Designing a minibinder against an Lrp/AsnC ligand binding domain

The binder covers a surface where a helix lies beside an exposed beta strand, with a short loop leading into the helix. This surface, a mix of hydrophobic, polar and acidic side chains, belongs to an Lrp/AsnC ligand binding domain-containing protein from Lentibacter.

Target sequence: MSDCVFVQLRCKPGTTYKVAEALVMKELHSELYSTSGEWDLLLKVYVPKGEDIGKFINDQLLDVVDIERSLTTLTFKVF

Starting binder sequence: SERIRVKYPDGTKVLETEPDSDGDAIVVVDGFLFVLDKNGELTIYPKNKDLKLTPLTDDEFKLPSGTVIIVER

In silico complex, binder last:
């Protein structure tokens, strides 16, 4: 079972920087990158062992304004 | 176009950002927020005041972990 997930965020136009800044303050992610295309941000997140991954991510994003969509992608064990 | 590259300490792994829909290239790694805007202006925000990076060149910065950030204007 992987405890590392990736979260992609789509932000309202003009707000991606403010969203990224708010997320740094939450200490949710180990890494964050801007991306092109449908999504604006890619987050690498380590979810505490035993947590519900979806709930953990959603609880952290709930109060961040200007996030339009999120997608959480689970990872498999590194070979 | 404006990009930020992240070269990890293991020496073989490099990640490169794309500008977001607003034209900003954004990276958070090792407690630093890097923002390179569409005009080539770089802003670096440490998460707390005790974090220090080492400028290698005007466009290259070494983080305490050994990770190197490379800015392409």
């Amino acid at each position: 079972m992987s405890d590392c997930v990736f979260v992609q965020l789509r932000c309202k136009p003009g707000t991606t920087y403010k969203v990224a800044e708010a997320l740094v303050m939450k200490e949710l992610h180990s890494e964050l990158y801007s991306t092109s295309g449908e999504w604006d941000l890619l987050l690498k997140v380590y979810v505490p062992k035993g947590e519900d991954i979806g709930k953990f991510i959603n609880d952290q994003l709930l109060d961040v304004v200007d996030i339009e969509r999120s997608l959480t992608t689970l990872t498999f064990k590194v070979f | 176009s404006e990009r930020i590259r992240v070269k990890y300490p293991d020496g073989t792994k490099v990640l490169e950002t794309e500008p977001d829909s607003d034209g900003d290239a954004i990276v958070v790694v090792d407690g630093f927020l890097f923002v390179l805007d569409k005009n080539g202006e770089l802003t670096i925000y440490p998460k707390n005041k005790d974090l220090k990076l080492t400028p290698l060149t005007d466009d290259e910065f070494k983080l305490p972990s050994g990770t190197v950030i490379i800015v392409e204007r």

The binder's third strand pairs with the target strand at Leu32 and Ser34. Its fourth and fifth strands face the target helix around Tyr17, Glu21 and Val24, and a binder loop reaches the target's Thr16 and Asp40. All structures and effects here are computed predictions, judged at the interface, and none is measured. Each mutant is built on and compared with the baseline, the best design so far. Edits always refer to binder residues.

1. Changing serine 21 to valine makes the binder less likely to bind, by the model. This loop serine hydrogen bonds to the target's Asp40 through both backbone and side chain. Valine has no hydroxyl, which may be why the mutant finds no reliable placement on the target.

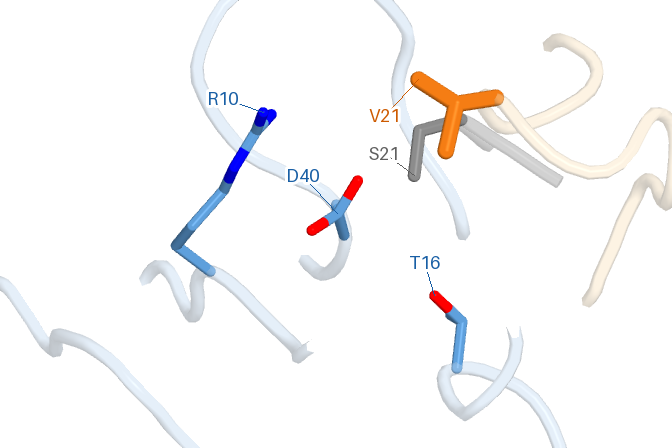
Serine 21 to valine near the target's Arg10, Thr16 and Asp40, with the old side chain gray, the new one orange and target residues blue. In every panel, a dashed line is a polar contact in that particular model; the text counts only contacts that most of the models share.

2. Serine 21 to isoleucine, with lysine 47 to proline, is computed to be unfavorable. The hydroxyl facing the target's Asp40 goes again, as does the loop lysine that forms a salt bridge with its Glu27. The pose is uncertain, and either loss could be responsible.

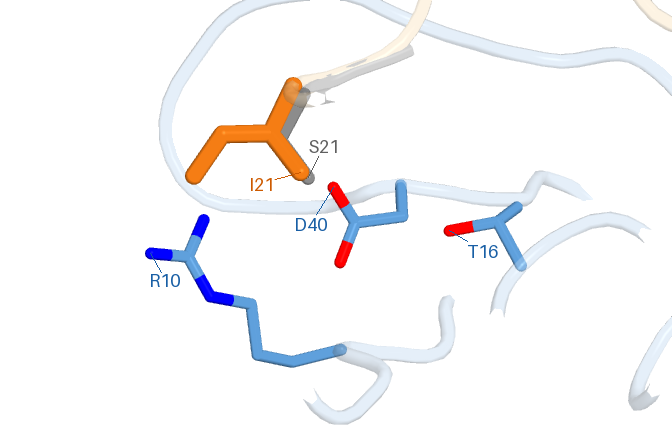
Serine 21 to isoleucine, beside the target's Arg10, Thr16 and Asp40.

3. With aspartate 24 to lysine and lysine 47 to phenylalanine, the model finds binding less likely. The loop aspartate only grazes the target's Tyr17 and Ser34, whereas Lys47 offers a charge to its Glu27 that phenylalanine cannot. That loss is a plausible cause, but no dependable complex emerges to check it.

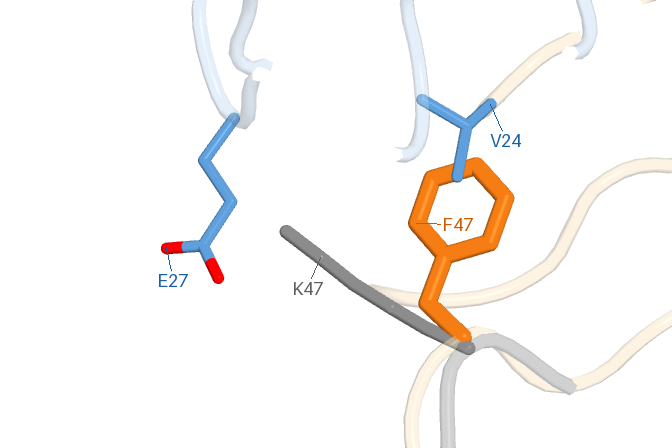
Lysine 47 to phenylalanine, laid onto the earlier design's pose, with the target's Val24 and Glu27.

4. Aspartate 22 to glutamate, valine 28 to lysine and lysine 47 to arginine are together computed to be unfavorable. In the baseline, Asp22 hydrogen bonds to the backbone of the target's Gly14, Thr15 and Thr16, and Val28 rests against its Val24, His29 and Leu32. Arginine preserves the charge at 47, so the longer acid or the lysine in a largely hydrophobic site seems the likelier problem, though the mutant's pose is unresolved.

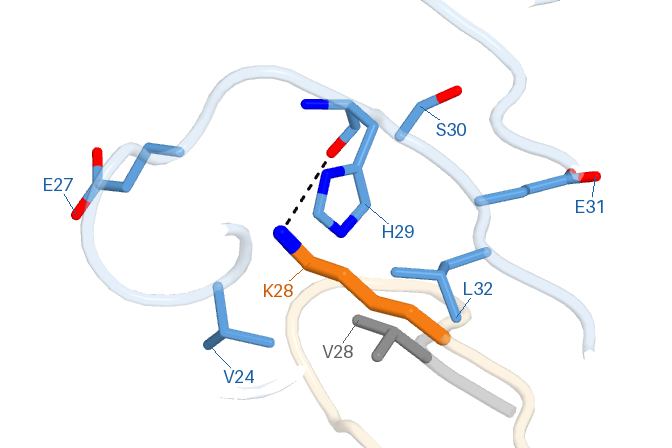
Valine 28 to lysine, among target residues including Val24, His29 and Leu32.

5. Alanine 25 to serine is computed to be about neutral. Both side chains, on the third strand, only brush the target's Ser34, and the added hydroxyl finds no steady partner there.

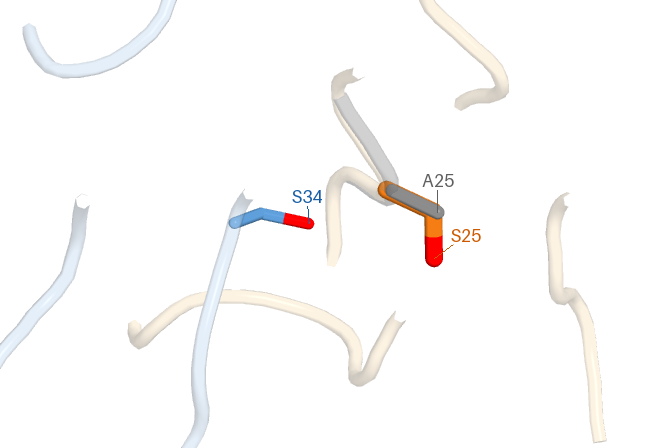
Alanine 25 to serine, next to the target's Ser34.

6. A mutant combining aspartate 20 to glutamine with aspartate 24 to serine is less likely to bind, by the model. Asp20 lies against the target's Thr16 and Asp40, while Asp24 has little contact. Glutamine may be too long for this loop site, but the edits are not separated and the docking is uncertain.

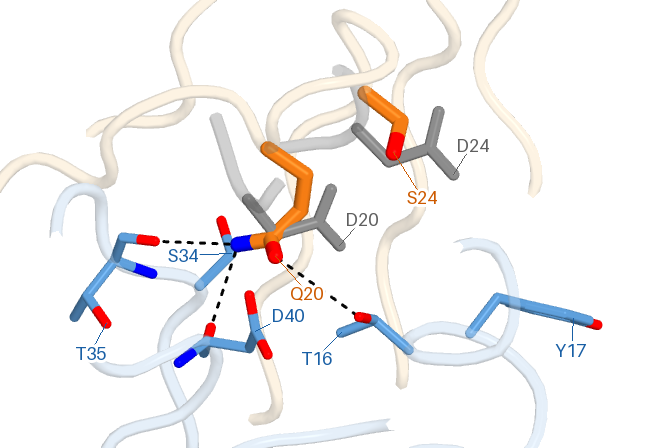
Aspartate 20 to glutamine and aspartate 24 to serine, near the target's Thr16, Tyr17, Ser34 and Asp40.

7. Isoleucine 26 to alanine is computed to be strongly unfavorable. This third-strand residue packs against the target's Thr16 and pairs its backbone with the target's Ser34. Alanine could make the same backbone bonds, yet no convincing complex forms, suggesting that side-chain bulk helps hold the strands together.

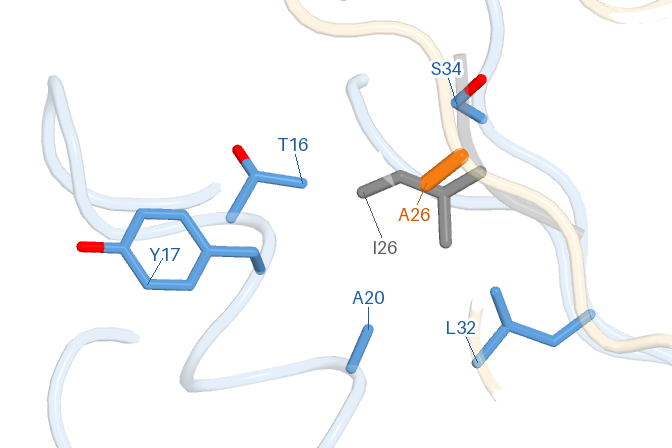
Isoleucine 26 to alanine, with the target's Thr16, Tyr17, Ala20, Leu32 and Ser34.

8. Glutamate 18 to histidine plus serine 21 to tyrosine leaves the binder much less likely to bind, by the model. In the baseline's loop, Glu18 makes backbone bonds to the target's Ser34 and lies along its Thr35 and Ser36. The mutant has no trustworthy pose. A bulky ring replacing the serine at the target's Asp40 may be harmful, though histidine could contribute.

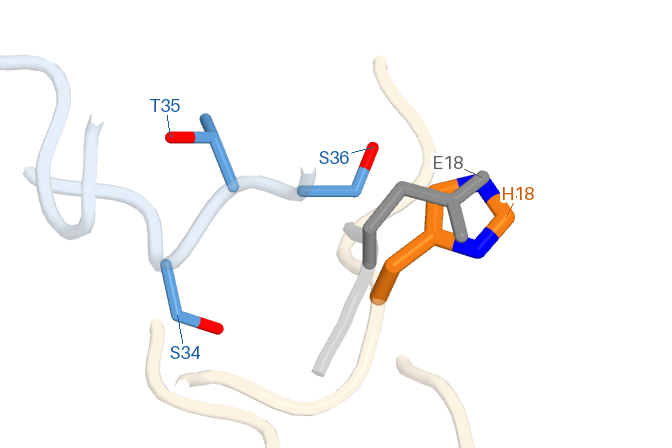
Glutamate 18 to histidine, alongside the target's Ser34, Thr35 and Ser36.

9. Tyrosine 45 to lysine is computed to be strongly favorable. On the fifth strand, the tyrosine packs against and hydrogen bonds to the target's Tyr17. Lysine keeps a hydrogen bond to that residue and adds a salt bridge to the target's Glu21, which probably outweighs the lost ring packing. This mutant becomes the baseline.

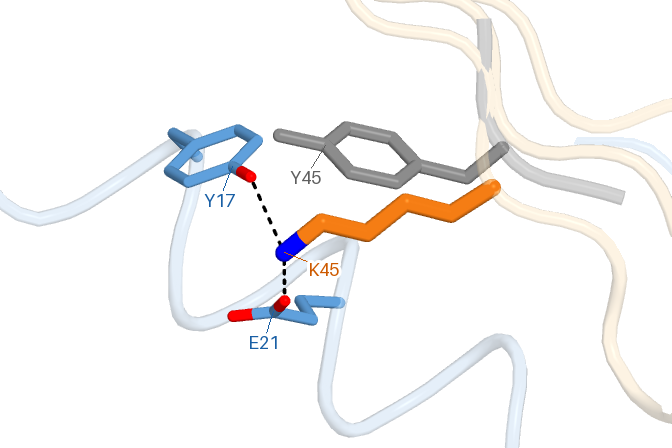
Tyrosine 45 to lysine, facing the target's Tyr17 and Glu21.

10. After valine 29 to arginine, the binder is more likely to bind, by the model. The third-strand valine hardly reaches the target's Glu31, but arginine forms a salt bridge with it, hydrogen bonds to the target's Tyr33 and packs against both. The binder's Tyr8 gives up its hydrogen bonds to the same pair, apparently a worthwhile exchange. Arg29 is carried forward.

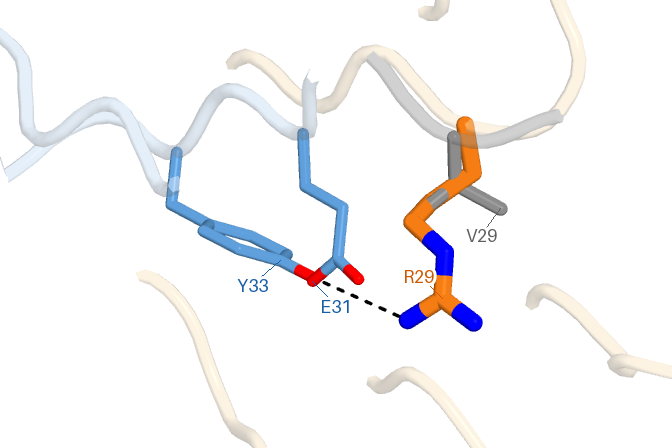
Valine 29 to arginine, with the target's Glu31 and Tyr33.

11. Aspartate 20 to asparagine, together with alanine 25 to asparagine, is computed to be favorable. Asn20 keeps the aspartate's hydrogen bond to the target's Thr16 and gains contact with its Ser34, which Asn25 still only skims. Removing a negative charge beside the target's Asp40 may help, although neither edit is tested alone. Both join the baseline.

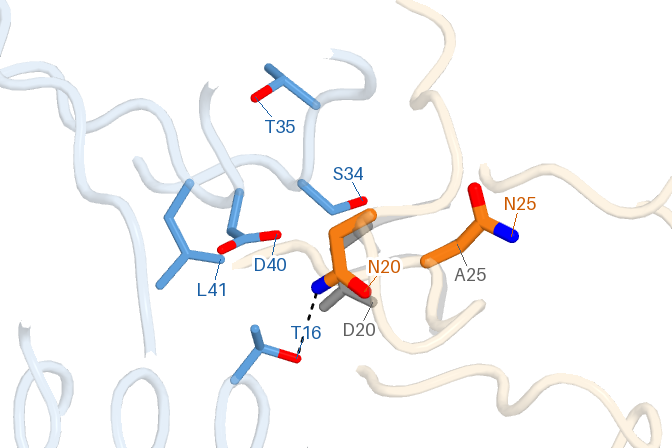
Aspartate 20 to asparagine and alanine 25 to asparagine, near the target's Thr16, Ser34 and Asp40.

12. Aspartate 22 to proline makes binding far less likely, by the model. The aspartate bonds to the target backbone from Gly14 to Thr16, where the start of a helix typically welcomes a negative charge. Proline makes no lasting contact, and the binder's Asn20 also loses its hydrogen bond to the target's Thr16. Asp22 thus appears to anchor the loop.

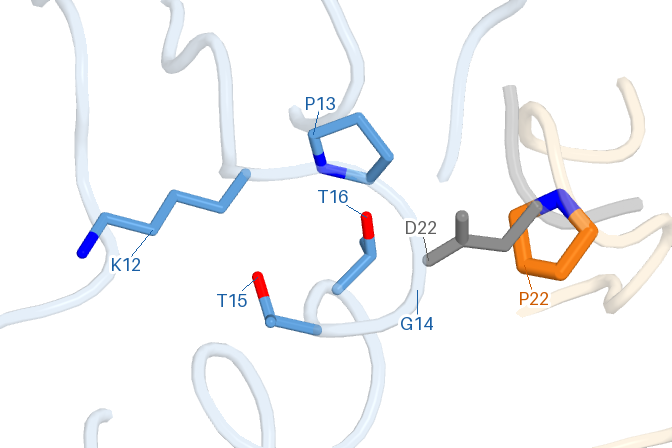
Aspartate 22 to proline, opposite the target's Lys12 through Thr16.

13. The pairing of aspartate 22 to glycine with arginine 29 to lysine is computed to be very unfavorable. Glycine, like proline, loses the bonds at the start of the target helix. Lysine keeps the salt bridge to the target's Glu31 but drops the hydrogen bond to its Tyr33, while the binder's Tyr8 bonds to both again. The missing aspartate is probably the larger cost.

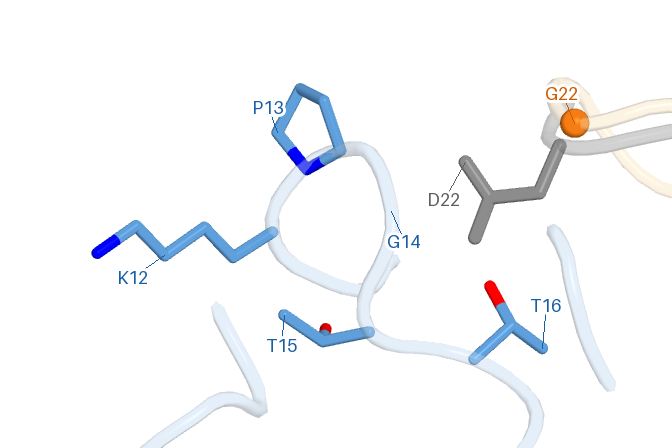
Aspartate 22 to glycine, opposite the target's Lys12 through Thr16.

14. Valine 28 to isoleucine with arginine 29 to lysine leaves the binder about as likely to bind, by the model. Isoleucine keeps the backbone pairing with the target's Leu32 and trades contact with its His29 for Leu23. Lysine again reaches the target's Glu31 without bonding to its Tyr33. The edits may each be neutral or may cancel, and neither is kept from this mutant.

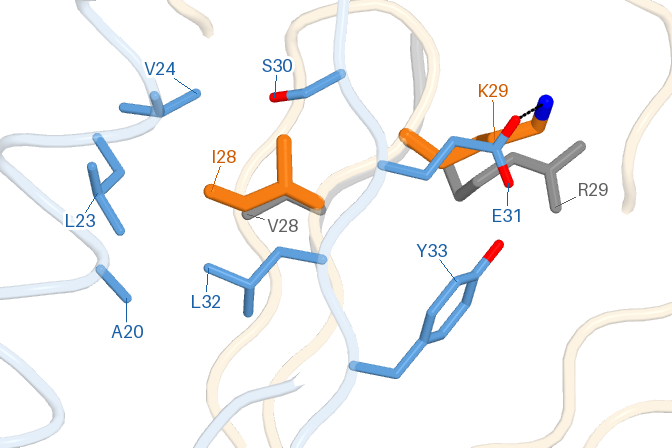
Valine 28 to isoleucine and arginine 29 to lysine, with target residues including Leu23, Val24, Glu31, Leu32 and Tyr33.

15. Valine 28 to isoleucine, phenylalanine 32 to valine and leucine 53 to proline are jointly computed to be favorable. The binder's Ile28 again reaches the target's Leu23, and its Leu33 gains packing against the target's Ala20 and Val24. Val32, on the fourth strand, only just meets the target, and loop position 53 has no steady contact before or after. Closer hydrophobic packing may explain the gain, but no single edit can be credited. All three enter the baseline.

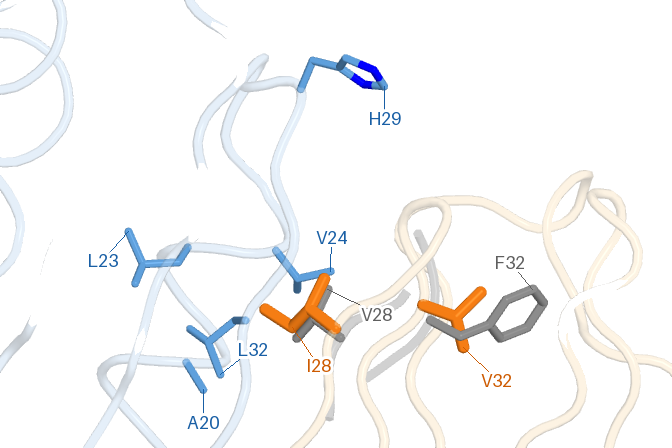
Valine 28 to isoleucine and phenylalanine 32 to valine, near the target's Ala20, Leu23, Val24, His29 and Leu32.

16. With leucine 33 to alanine, the binder is less likely to bind, by the model. From the fourth strand, leucine covers the target's Ala20, Glu21 and Val24, whereas alanine reaches only Val24. The binder's Val35 also loses contact with the target's Tyr17, so the smaller side chain seems to loosen packing along the helix.

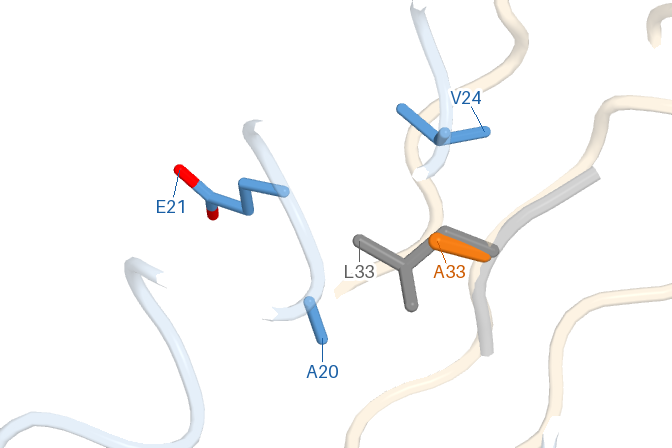
Leucine 33 to alanine, against the target's Ala20, Glu21 and Val24.

17. Leucine 15 to lysine, asparagine 25 to isoleucine and lysine 47 to glutamate are computed to be highly unfavorable as a set. Position 15, on the second strand, still packs against the target's Tyr33, and position 25 remains peripheral. At 47, a salt bridge to the target's Glu27 gives way to two nearby negative charges, and a hydrogen bond to the backbone of its Lys26 disappears. This charge reversal is the likeliest cause, though it is not isolated.

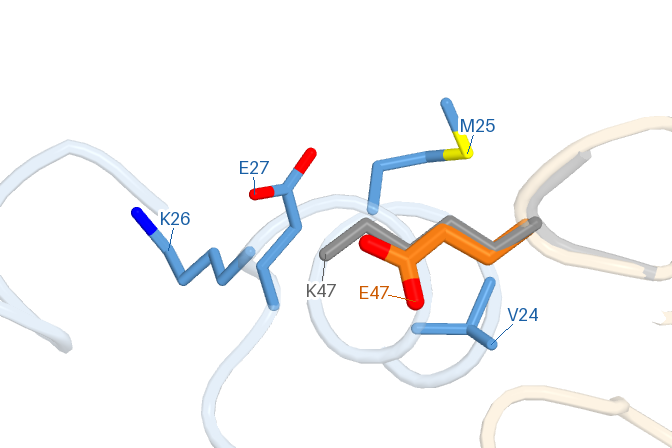
Lysine 47 to glutamate, beside the target's Val24, Met25, Lys26 and Glu27.

18. Aspartate 24 to leucine is computed to make little difference. Where the aspartate makes only glancing contact, leucine packs against the target's Tyr17 and forms a backbone hydrogen bond to its Ser34. The contacts do not explain why this brings no gain, and the baseline stands.

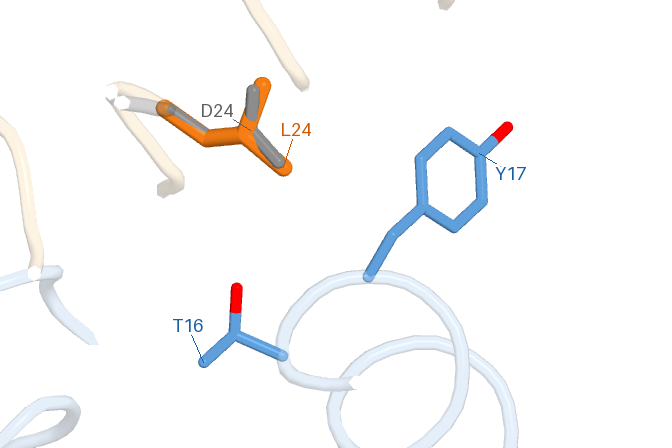
Aspartate 24 to leucine, near the target's Thr16 and Tyr17.

The best design overall is mutant 15, which is far more likely to bind than the starting design, by the model, and has a confidently predicted interface. It carries Asn20, Asn25, Ile28, Arg29, Val32, Lys45 and Pro53.

Final binder sequence: SERIRVKYPDGTKVLETEPNSDGDNIVIRDGVLFVLDKNGELTIKPKNKDLKPTPLTDDEFKLPSGTVIIVER

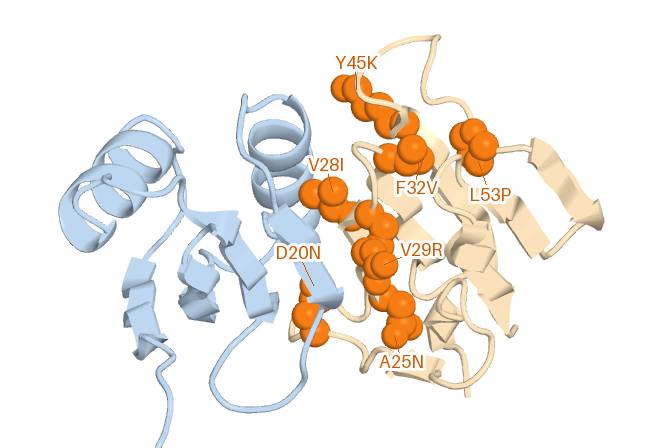
The final complex, with the target pale blue, the binder pale orange and side chains that differ from the start as orange spheres.

For this target, the predictions favor a binder strand paired with the target's Leu32 and Ser34, supported by sizable hydrophobic side chains: isoleucine at binder position 26, isoleucine or valine at 28, and leucine at 33 against the helix. Around that core they favor positive charges, with binder Lys45 facing the target's Glu21, Arg29 facing Glu31 and, on less direct evidence, Lys47 facing Glu27. In the binder loop they favor short polar residues: Asp22 at the start of the target helix, Ser21 at the target's Asp40, and probably Asn20. Positions 24 and 25 appear more tolerant. The predictions argue against shrinking Ile26 or Leu33 to alanine, removing the hydrogen-bonding groups at 21 or 22, and probably placing an acid opposite the target's Glu27.